Engineer: The target is heavy metal-associated isoprenylated plant protein 24-like, from Pentapetalae: MGVSGTLEYLSDLLAGSGKKKKKKQLNTVAVKIRMDCEGCARKVKKALSGVKGAKSVDVDLKQQKATVYGYVDAKKVLKAAQATGKKVELDENPNACSVM

The starting binder is a nanobody, numbered sequentially along its chain: QVQLQESGGGLVQSGGSLRLSCAASRNISDFNIMGWYRQAPGNQRELVASIFSGGTTIYVDSVKGRFTISRDIAENTVYLQMNSLNPEDTAVYYCKGITVYYTSNEDYWGKGTQVTVSS

Modelled complex:
Amino acid sequence: MGVSGTLEYLSDLLAGSGKKKKKKQLNTVAVKIRMDCEGCARKVKKALSGVKGAKSVDVDLKQQKATVYGYVDAKKVLKAAQATGKKVELDENPNACSVM
Amino acid sequence: QVQLQESGGGLVQSGGSLRLSCAASRNISDFNIMGWYRQAPGNQRELVASIFSGGTTIYVDSVKGRFTISRDIAENTVYLQMNSLNPEDTAVYYCKGITVYYTSNEDYWGKGTQVTVSS
């Protein structure tokens, strides 16, 4: 019927662990961020490269998008992008949930 | 629907070269990341190389200096140039496209192409 809970929800059900466990895993986080020149793009890339766990940062000036790859926390990526002083928007998946 | 079609695999002698192609059914600029993965018998599928929409590339250490990922946006195709191949590179190679959002991804896989490197 509906979508089963994600694997993250199942972490609390694991026998023996007894508590929710935030496991670091390799992930990718993208944000929309307004950049109007190559200098802006370099500043954003430098700022996001400082996020703990970031292994690679890609900045696409044409699409106004920055993508961070690594063992990163999405909230920390967002905060680092906001700290640049540039307009930041969440790039939400428009098809993520059919019951919205 | 998104379709990814790999080609260019085959049998090659050690020290040889192959060029893999991954043709997409739509504009590859729509993917934040495109890349190549491989799976040898008895192993898990592993990343080989990726190229981001802004041009950044990533390689696994075992292929650095030997493999080059590239793309042709006009042809909607991503390439993997594989040089100095050795038997340990033998695997099925898969193309992957990823649309990355803030906290979720949409992943697309090709069907794979066999690469076999003989001694």
């Amino acid at each position: 019927m509906g979508v089963s809970g994600t694997l993250e929800y199942l972490s609390d059900l694991l026998a023996g662990s007894g508590k929710k466990k935030k496991k670091k895993q390799l992930n990718t986080v993208a944000v929309k961020i307004r950049m109007d020149c190559e200098g802006c793009a370099r500043k954003v890339k430098k700022a996001l490269s400082g996020v703990k766990g970031a292994k690679s940062v890609d900045v696409d000036l044409k699409q106004q998008k920055a993508t961070v790859y690594g063992y990163v926390d999405a909230k920390k990526v967002l905060k680092a992008a906001q700290a640049t002083g540039k307009k930041v928007e969440l790039d939400e998946n428009p098809n993520a949930c059919s019951v919205m | 629907q998104v379709q990814l079609q790999e080609s260019g695999g085959g049998l090659v002698q050690s020290g040889g070269s192959l060029r893999l192609s991954c043709a997409a059914s739509r504009n590859i600029s729509d993917f934040n990341i495109m890349g190549w993965y491989r799976q040898a018998p008895g192993n898990q599928r592993e990343l080989v190389a990726s190229i981001f929409s802004g041009g950044t590339t990533i390689y696994v250490d075992s292929v650095k200096g030997r493999f080059t990922i590239s793309r042709d946006i006009a042809e909607n195709t991503v390439y993997l140039q594989m040089n100095s191949l050795n038997p340990e590179d033998t695997a099925v190679y898969y193309c992957k496209g990823i649309t990355v959002y803030y906290t979720s991804n949409e992943d697309y896989w090709g069907k794979g192409t066999q690469v076999t490197v003989s001694s």

How does it sit?

Analyst: CDR2 lies along the target strand carrying Asp58, CDR3 reaches from the sheet to a helix and the loop around Asp91, and CDR1 touches Gln63 and Thr67 on the target. All structures and outcomes here are computed predictions, not laboratory measurements.

Engineer: What does Ile58Glu do in the binder's CDR2?

Analyst: It is predicted to be very damaging. Isoleucine rests against target Ser56 and Tyr69, whereas the mutant has no reliable pose. A carboxylate probably suits that aromatic surface poorly.

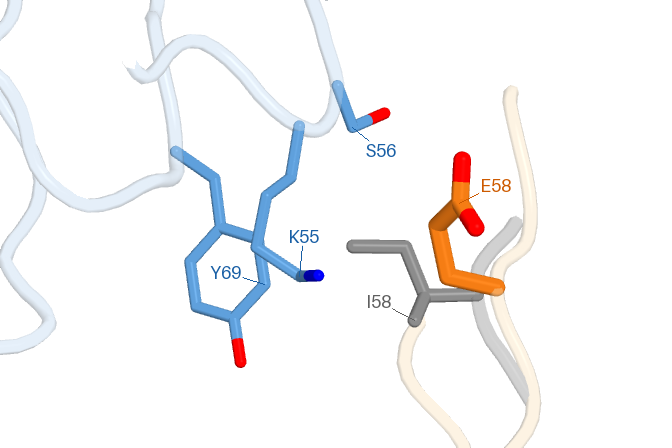
Ile58Glu overlaid on the earlier pose near target Ser56 and Tyr69, with old side chain gray, new orange and target blue. Dashes in these pictures mark polar contacts in a single prediction; the text follows the consensus of the predictions, so the two can differ.

Engineer: And Thr56Asn, in the same loop?

Analyst: That scores below the reference. Asparagine keeps the backbone bonds and reaches target Lys45, but loses threonine's side-chain hydrogen bond to target Asp58, apparently a poor trade.

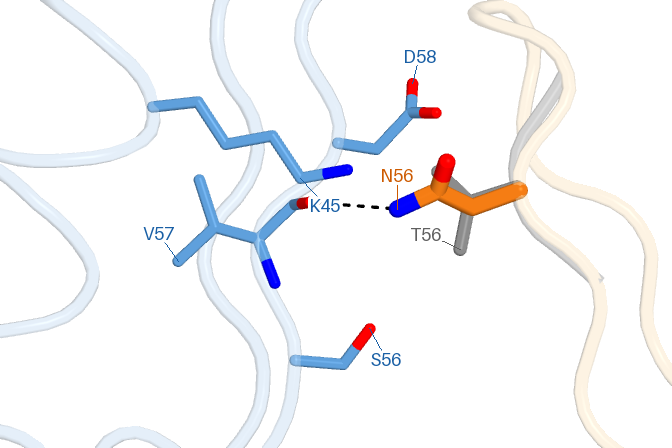
Thr56Asn near target Lys45, Val57 and Asp58, with the old binder overlaid on the new pose.

Engineer: What about Asn32Thr in CDR1?

Analyst: It is predicted to be advantageous and becomes the reference. Asparagine hydrogen-bonds to target Thr67; threonine packs against that residue and bonds to target Lys65 instead. Its hydroxyl and methyl plausibly let it do both jobs.

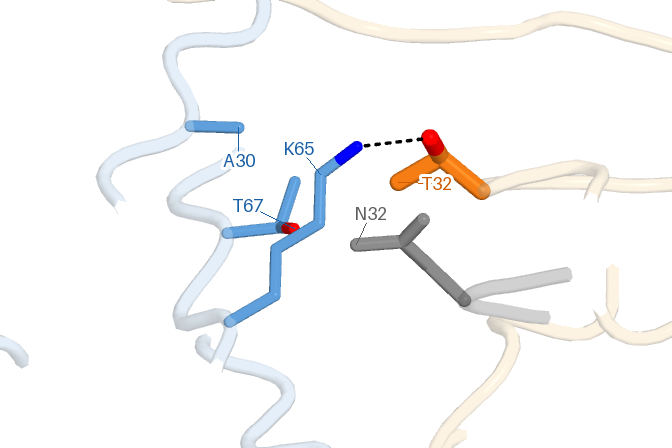
Asn32Thr beside target Ala30, Lys65 and Thr67.

Engineer: Take Gly54Ser in CDR2 with Tyr102Gly and Asn105Glu in CDR3.

Analyst: The mutant scores far below the reference, with no dependable pose. Gly54 normally bonds through its backbone to target Asp58, and Asn105 only grazes the target. Tyr102 nestles among target Val29, Val31, Ala74, Leu78 and Leu90. Emptying that hydrophobic patch is a likely cause, though no mutation is isolated.

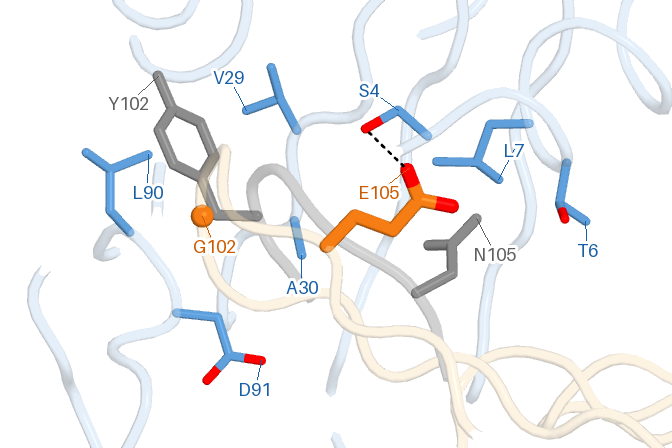
Tyr102Gly and Asn105Glu near target Val29, Leu90 and Asp91.

Engineer: How about Ile58Pro, Tyr101Asp and Tyr102Met?

Analyst: Together they are predicted to be severely damaging, and the pose shifts. Proline loses target Tyr69, aspartate gives up Tyr101's packing along the target loop from Asp91 to Pro94, and methionine retains only target Val31. The binder's Val100 also loses its backbone bond to target Lys65, so blame is hard to assign.

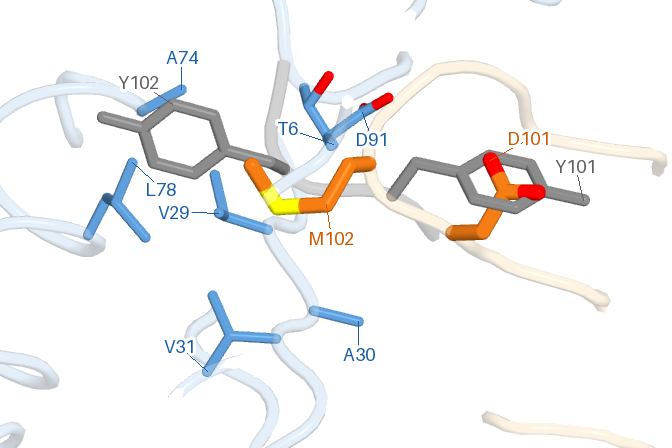
Tyr102Met and Tyr101Asp near target Val31, Ala74, Leu78 and Asp91.

Engineer: And Phe52Arg, Gly54His and Val100Tyr?

Analyst: That mutant scores far below the reference and finds no convincing pose. In the reference, Phe52 covers target Asp58, Thr67 and Tyr69, while Val100 sits on target Thr28, Val29 and Ala30. Charge in place of the ring, or bulk at the other positions, could disrupt this fit.

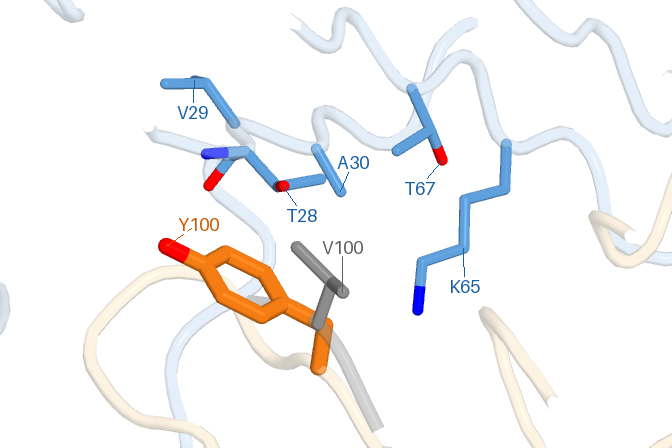
Val100Tyr overlaid on the earlier pose near target Thr28, Val29 and Ala30.

Engineer: What happens with Ser29Lys and Ile33Met in CDR1, plus Tyr101His?

Analyst: They are predicted to be tolerated, and the reference stays. Where serine only brushes target Gln63, lysine bonds to it through the backbone and forms a salt bridge with target Asp60. Methionine, like isoleucine, just grazes target Thr28. Histidine loses the loop packing, and binder Tyr102 loses its bond to target Ala74. Gains and losses may cancel.

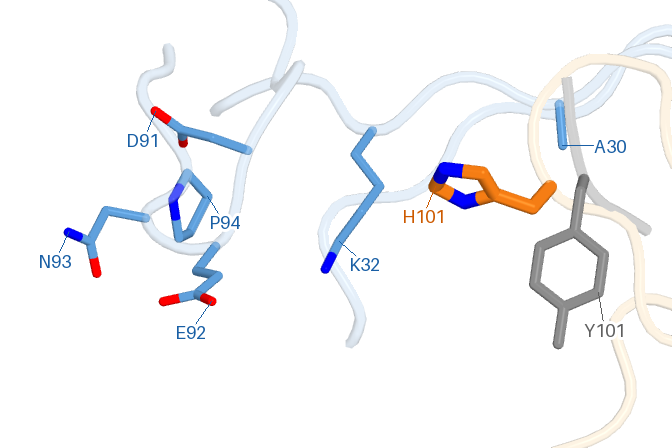
Tyr101His beside the target loop from Asp91 to Pro94.

Engineer: Consider Ser53Lys, Gly54Pro and Gly55Arg in CDR2.

Analyst: The combination is predicted to be highly damaging, leaving no trustworthy pose. Ser53 ordinarily hydrogen-bonds to target Asp60, and both glycines bond through their backbones to target Asp58. Positive charges might seem suited to those acids, but the turn probably needs small residues, and proline has no backbone hydrogen to donate.

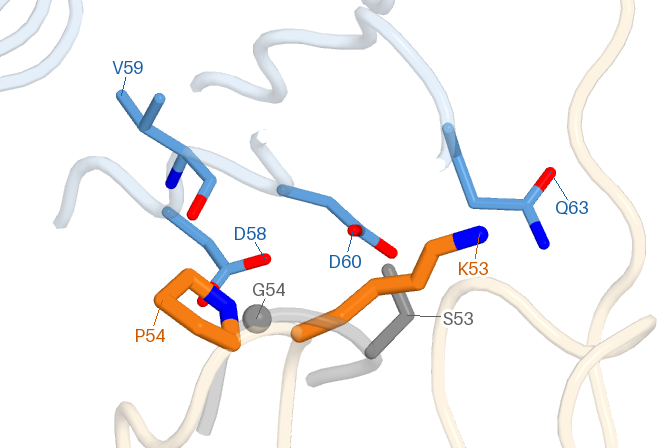
Ser53Lys and Gly54Pro overlaid on the earlier pose near target Asp58 and Asp60.

Engineer: What of Thr32Ser, Ile58Lys and Tyr101Ala?

Analyst: This scores below the reference. Serine keeps the bond to target Lys65 but loses the packing on Thr67. Lysine leaves target Tyr69 to bond with Ser56, and alanine hardly reaches the Asp91 loop. Each gives up packing, which may add up.

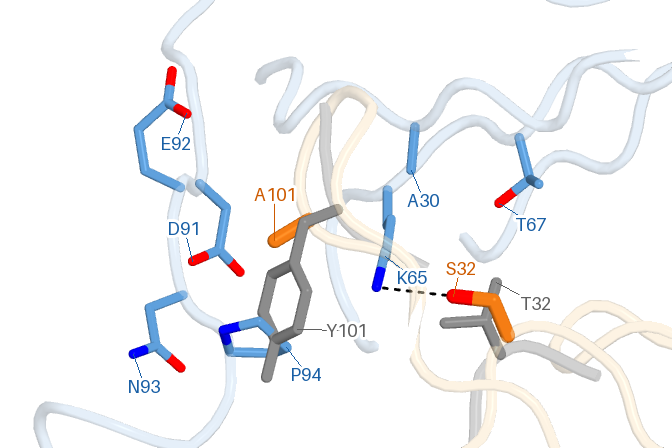
Tyr101Ala and Thr32Ser near target Lys65, Thr67 and the Asp91 loop.

Engineer: And Asp30Ser in CDR1?

Analyst: It is predicted to be tolerated, without displacing the reference. Aspartate only skims target Gln63 and serine makes no lasting contact, so little seems at stake.

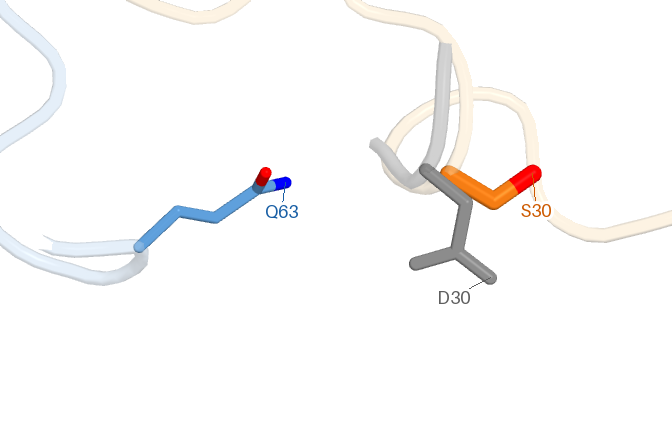
Asp30Ser near target Gln63.

Engineer: What does Thr56Gly do?

Analyst: It scores far below the reference. The backbone bond to target Asp58 survives, but the side-chain bond and packing both go. Asparagine keeps that packing and suffers less, suggesting that both contributions matter.

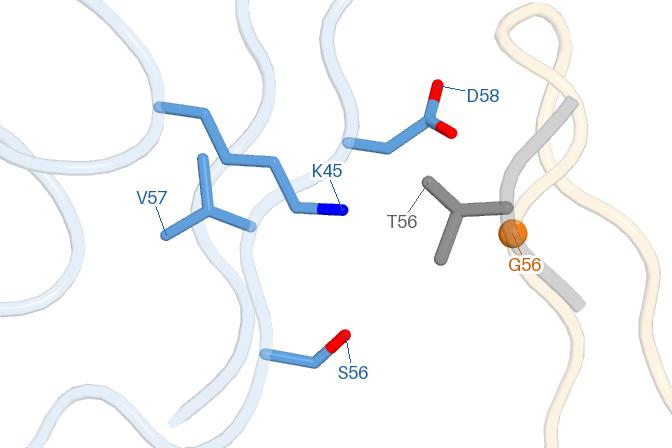
Thr56Gly beside target Ser56, Val57 and Asp58.

Engineer: How does Val100Ile fare in CDR3?

Analyst: It is predicted to be damaging. Isoleucine keeps target Thr28, Ala30 and the backbone bond to Lys65, but loses Val29. The longer side chain may fit less well against the sheet.

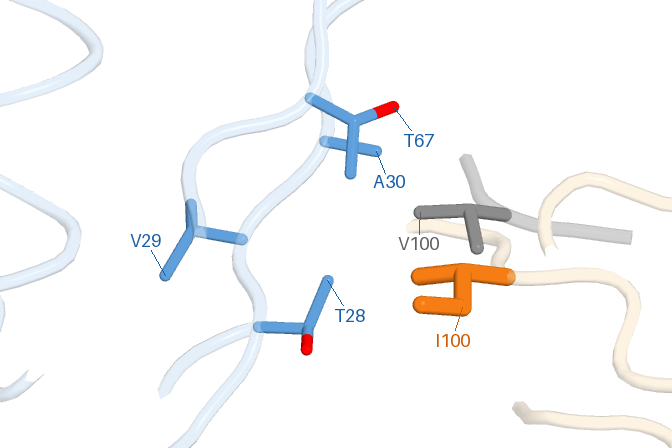
Val100Ile against target Thr28, Val29 and Ala30.

Engineer: And Thr32Glu, Ile33Val and Phe52Leu together?

Analyst: They score far below the reference, and the pose becomes uncertain. Ile33 has little contact to lose, but Thr32 and Phe52 both pack on target Thr67. A long acid and the loss of an aromatic ring could each unsettle that patch.

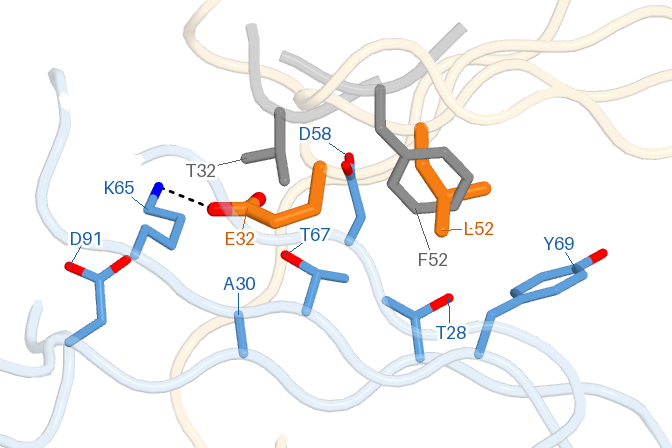
Thr32Glu and Phe52Leu near target Asp58, Lys65, Thr67 and Tyr69.

Engineer: What about Thr99Val, Asn105Ser and Glu106Val in CDR3?

Analyst: This mutant scores above the reference and replaces it, carrying all three forward. Position 99 has no stable target contact either way, and serine drops a faint touch on target Thr28. Val106 gives up glutamate's hydrogen bonds to target Asn93 and Asn95, and binder Val100 loses target Val29. The contacts don't explain the gain, and they caution against blaming that Val29 contact alone for the Val100Ile result.

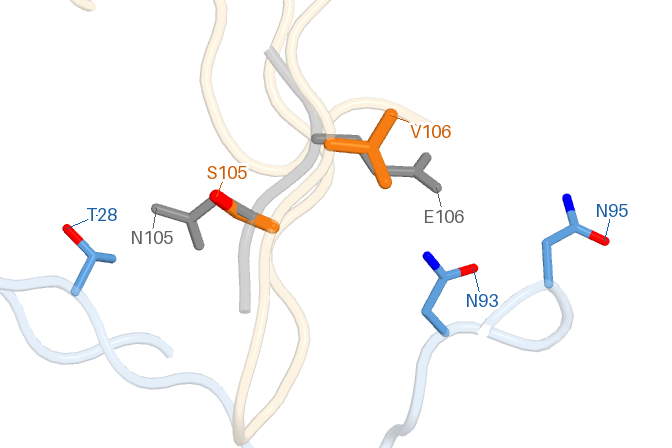
Glu106Val and Asn105Ser near target Thr28, Asn93 and Asn95.

Engineer: How does Asp30Ser do on this reference?

Analyst: Again it scores about level and is not kept. As before, only a marginal contact with target Gln63 disappears.

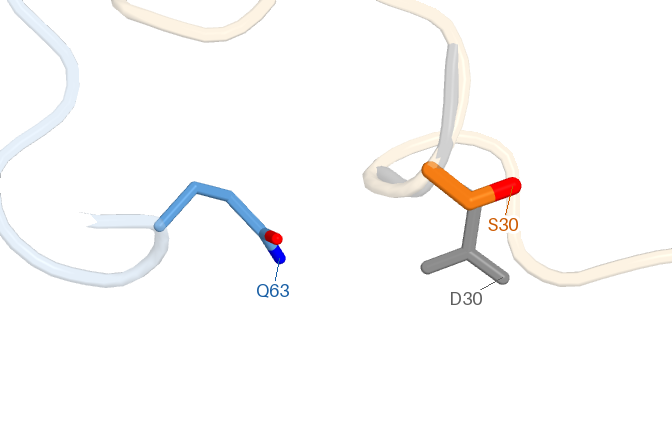
Asp30Ser beside target Gln63.

Engineer: And Ser29Thr in CDR1 with Ser104Pro and Val106Ile in CDR3?

Analyst: They are predicted to be very damaging. Threonine gains a backbone bond to target Gln63, isoleucine packs more closely on target Asn93, and proline loses only a glancing contact there. Those contacts don't account for the drop; proline may distort CDR3, but it is not tested alone.

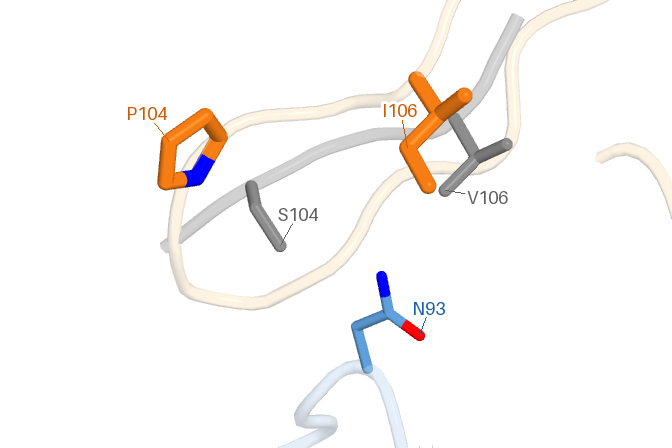
Ser104Pro and Val106Ile near target Asn93.

Engineer: Which design is best overall?

Analyst: The one carrying Asn32Thr, Thr99Val, Asn105Ser and Glu106Val, which scores far above the start and has a confidently predicted interface: QVQLQESGGGLVQSGGSLRLSCAASRNISDFTIMGWYRQAPGNQRELVASIFSGGTTIYVDSVKGRFTISRDIAENTVYLQMNSLNPEDTAVYYCKGIVVYYTSSVDYWGKGTQVTVSS

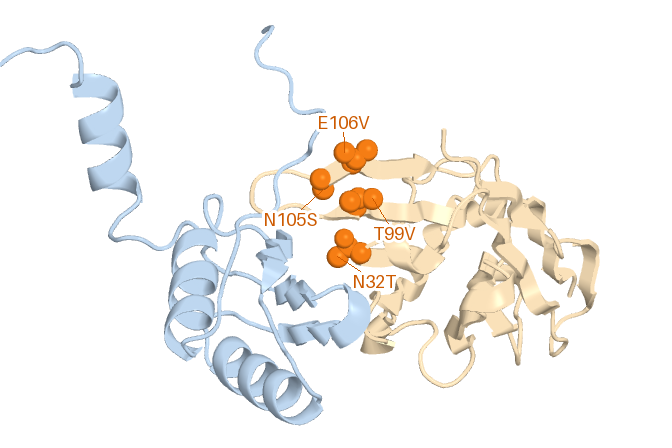
The final complex, with target pale blue, binder pale orange and side chains that differ from the start as orange spheres.

Engineer: What does this target want from a binder?

Analyst: The predictions favor a compact CDR2 turn, Ser53, Gly54, Gly55 and Thr56, hydrogen-bonding to target Asp58 and Asp60, with binder Phe52 and Ile58 packing on target Tyr69. They favor threonine at binder position 32 to engage target Lys65 and Thr67, valine at 100 against the sheet, and tyrosine at 102 in the hydrophobic patch between sheet and helix. Binder Tyr101 covers the Asp91 loop, though one combination tolerates histidine there.

Single mutations support the choices at binder positions 32, 56, 58 and 100; the others rest on contacts and combined changes. The predictions argue against an acid at 58, losing threonine at 56 or lengthening Val100, and less directly against crowding the CDR2 turn or shrinking Tyr102.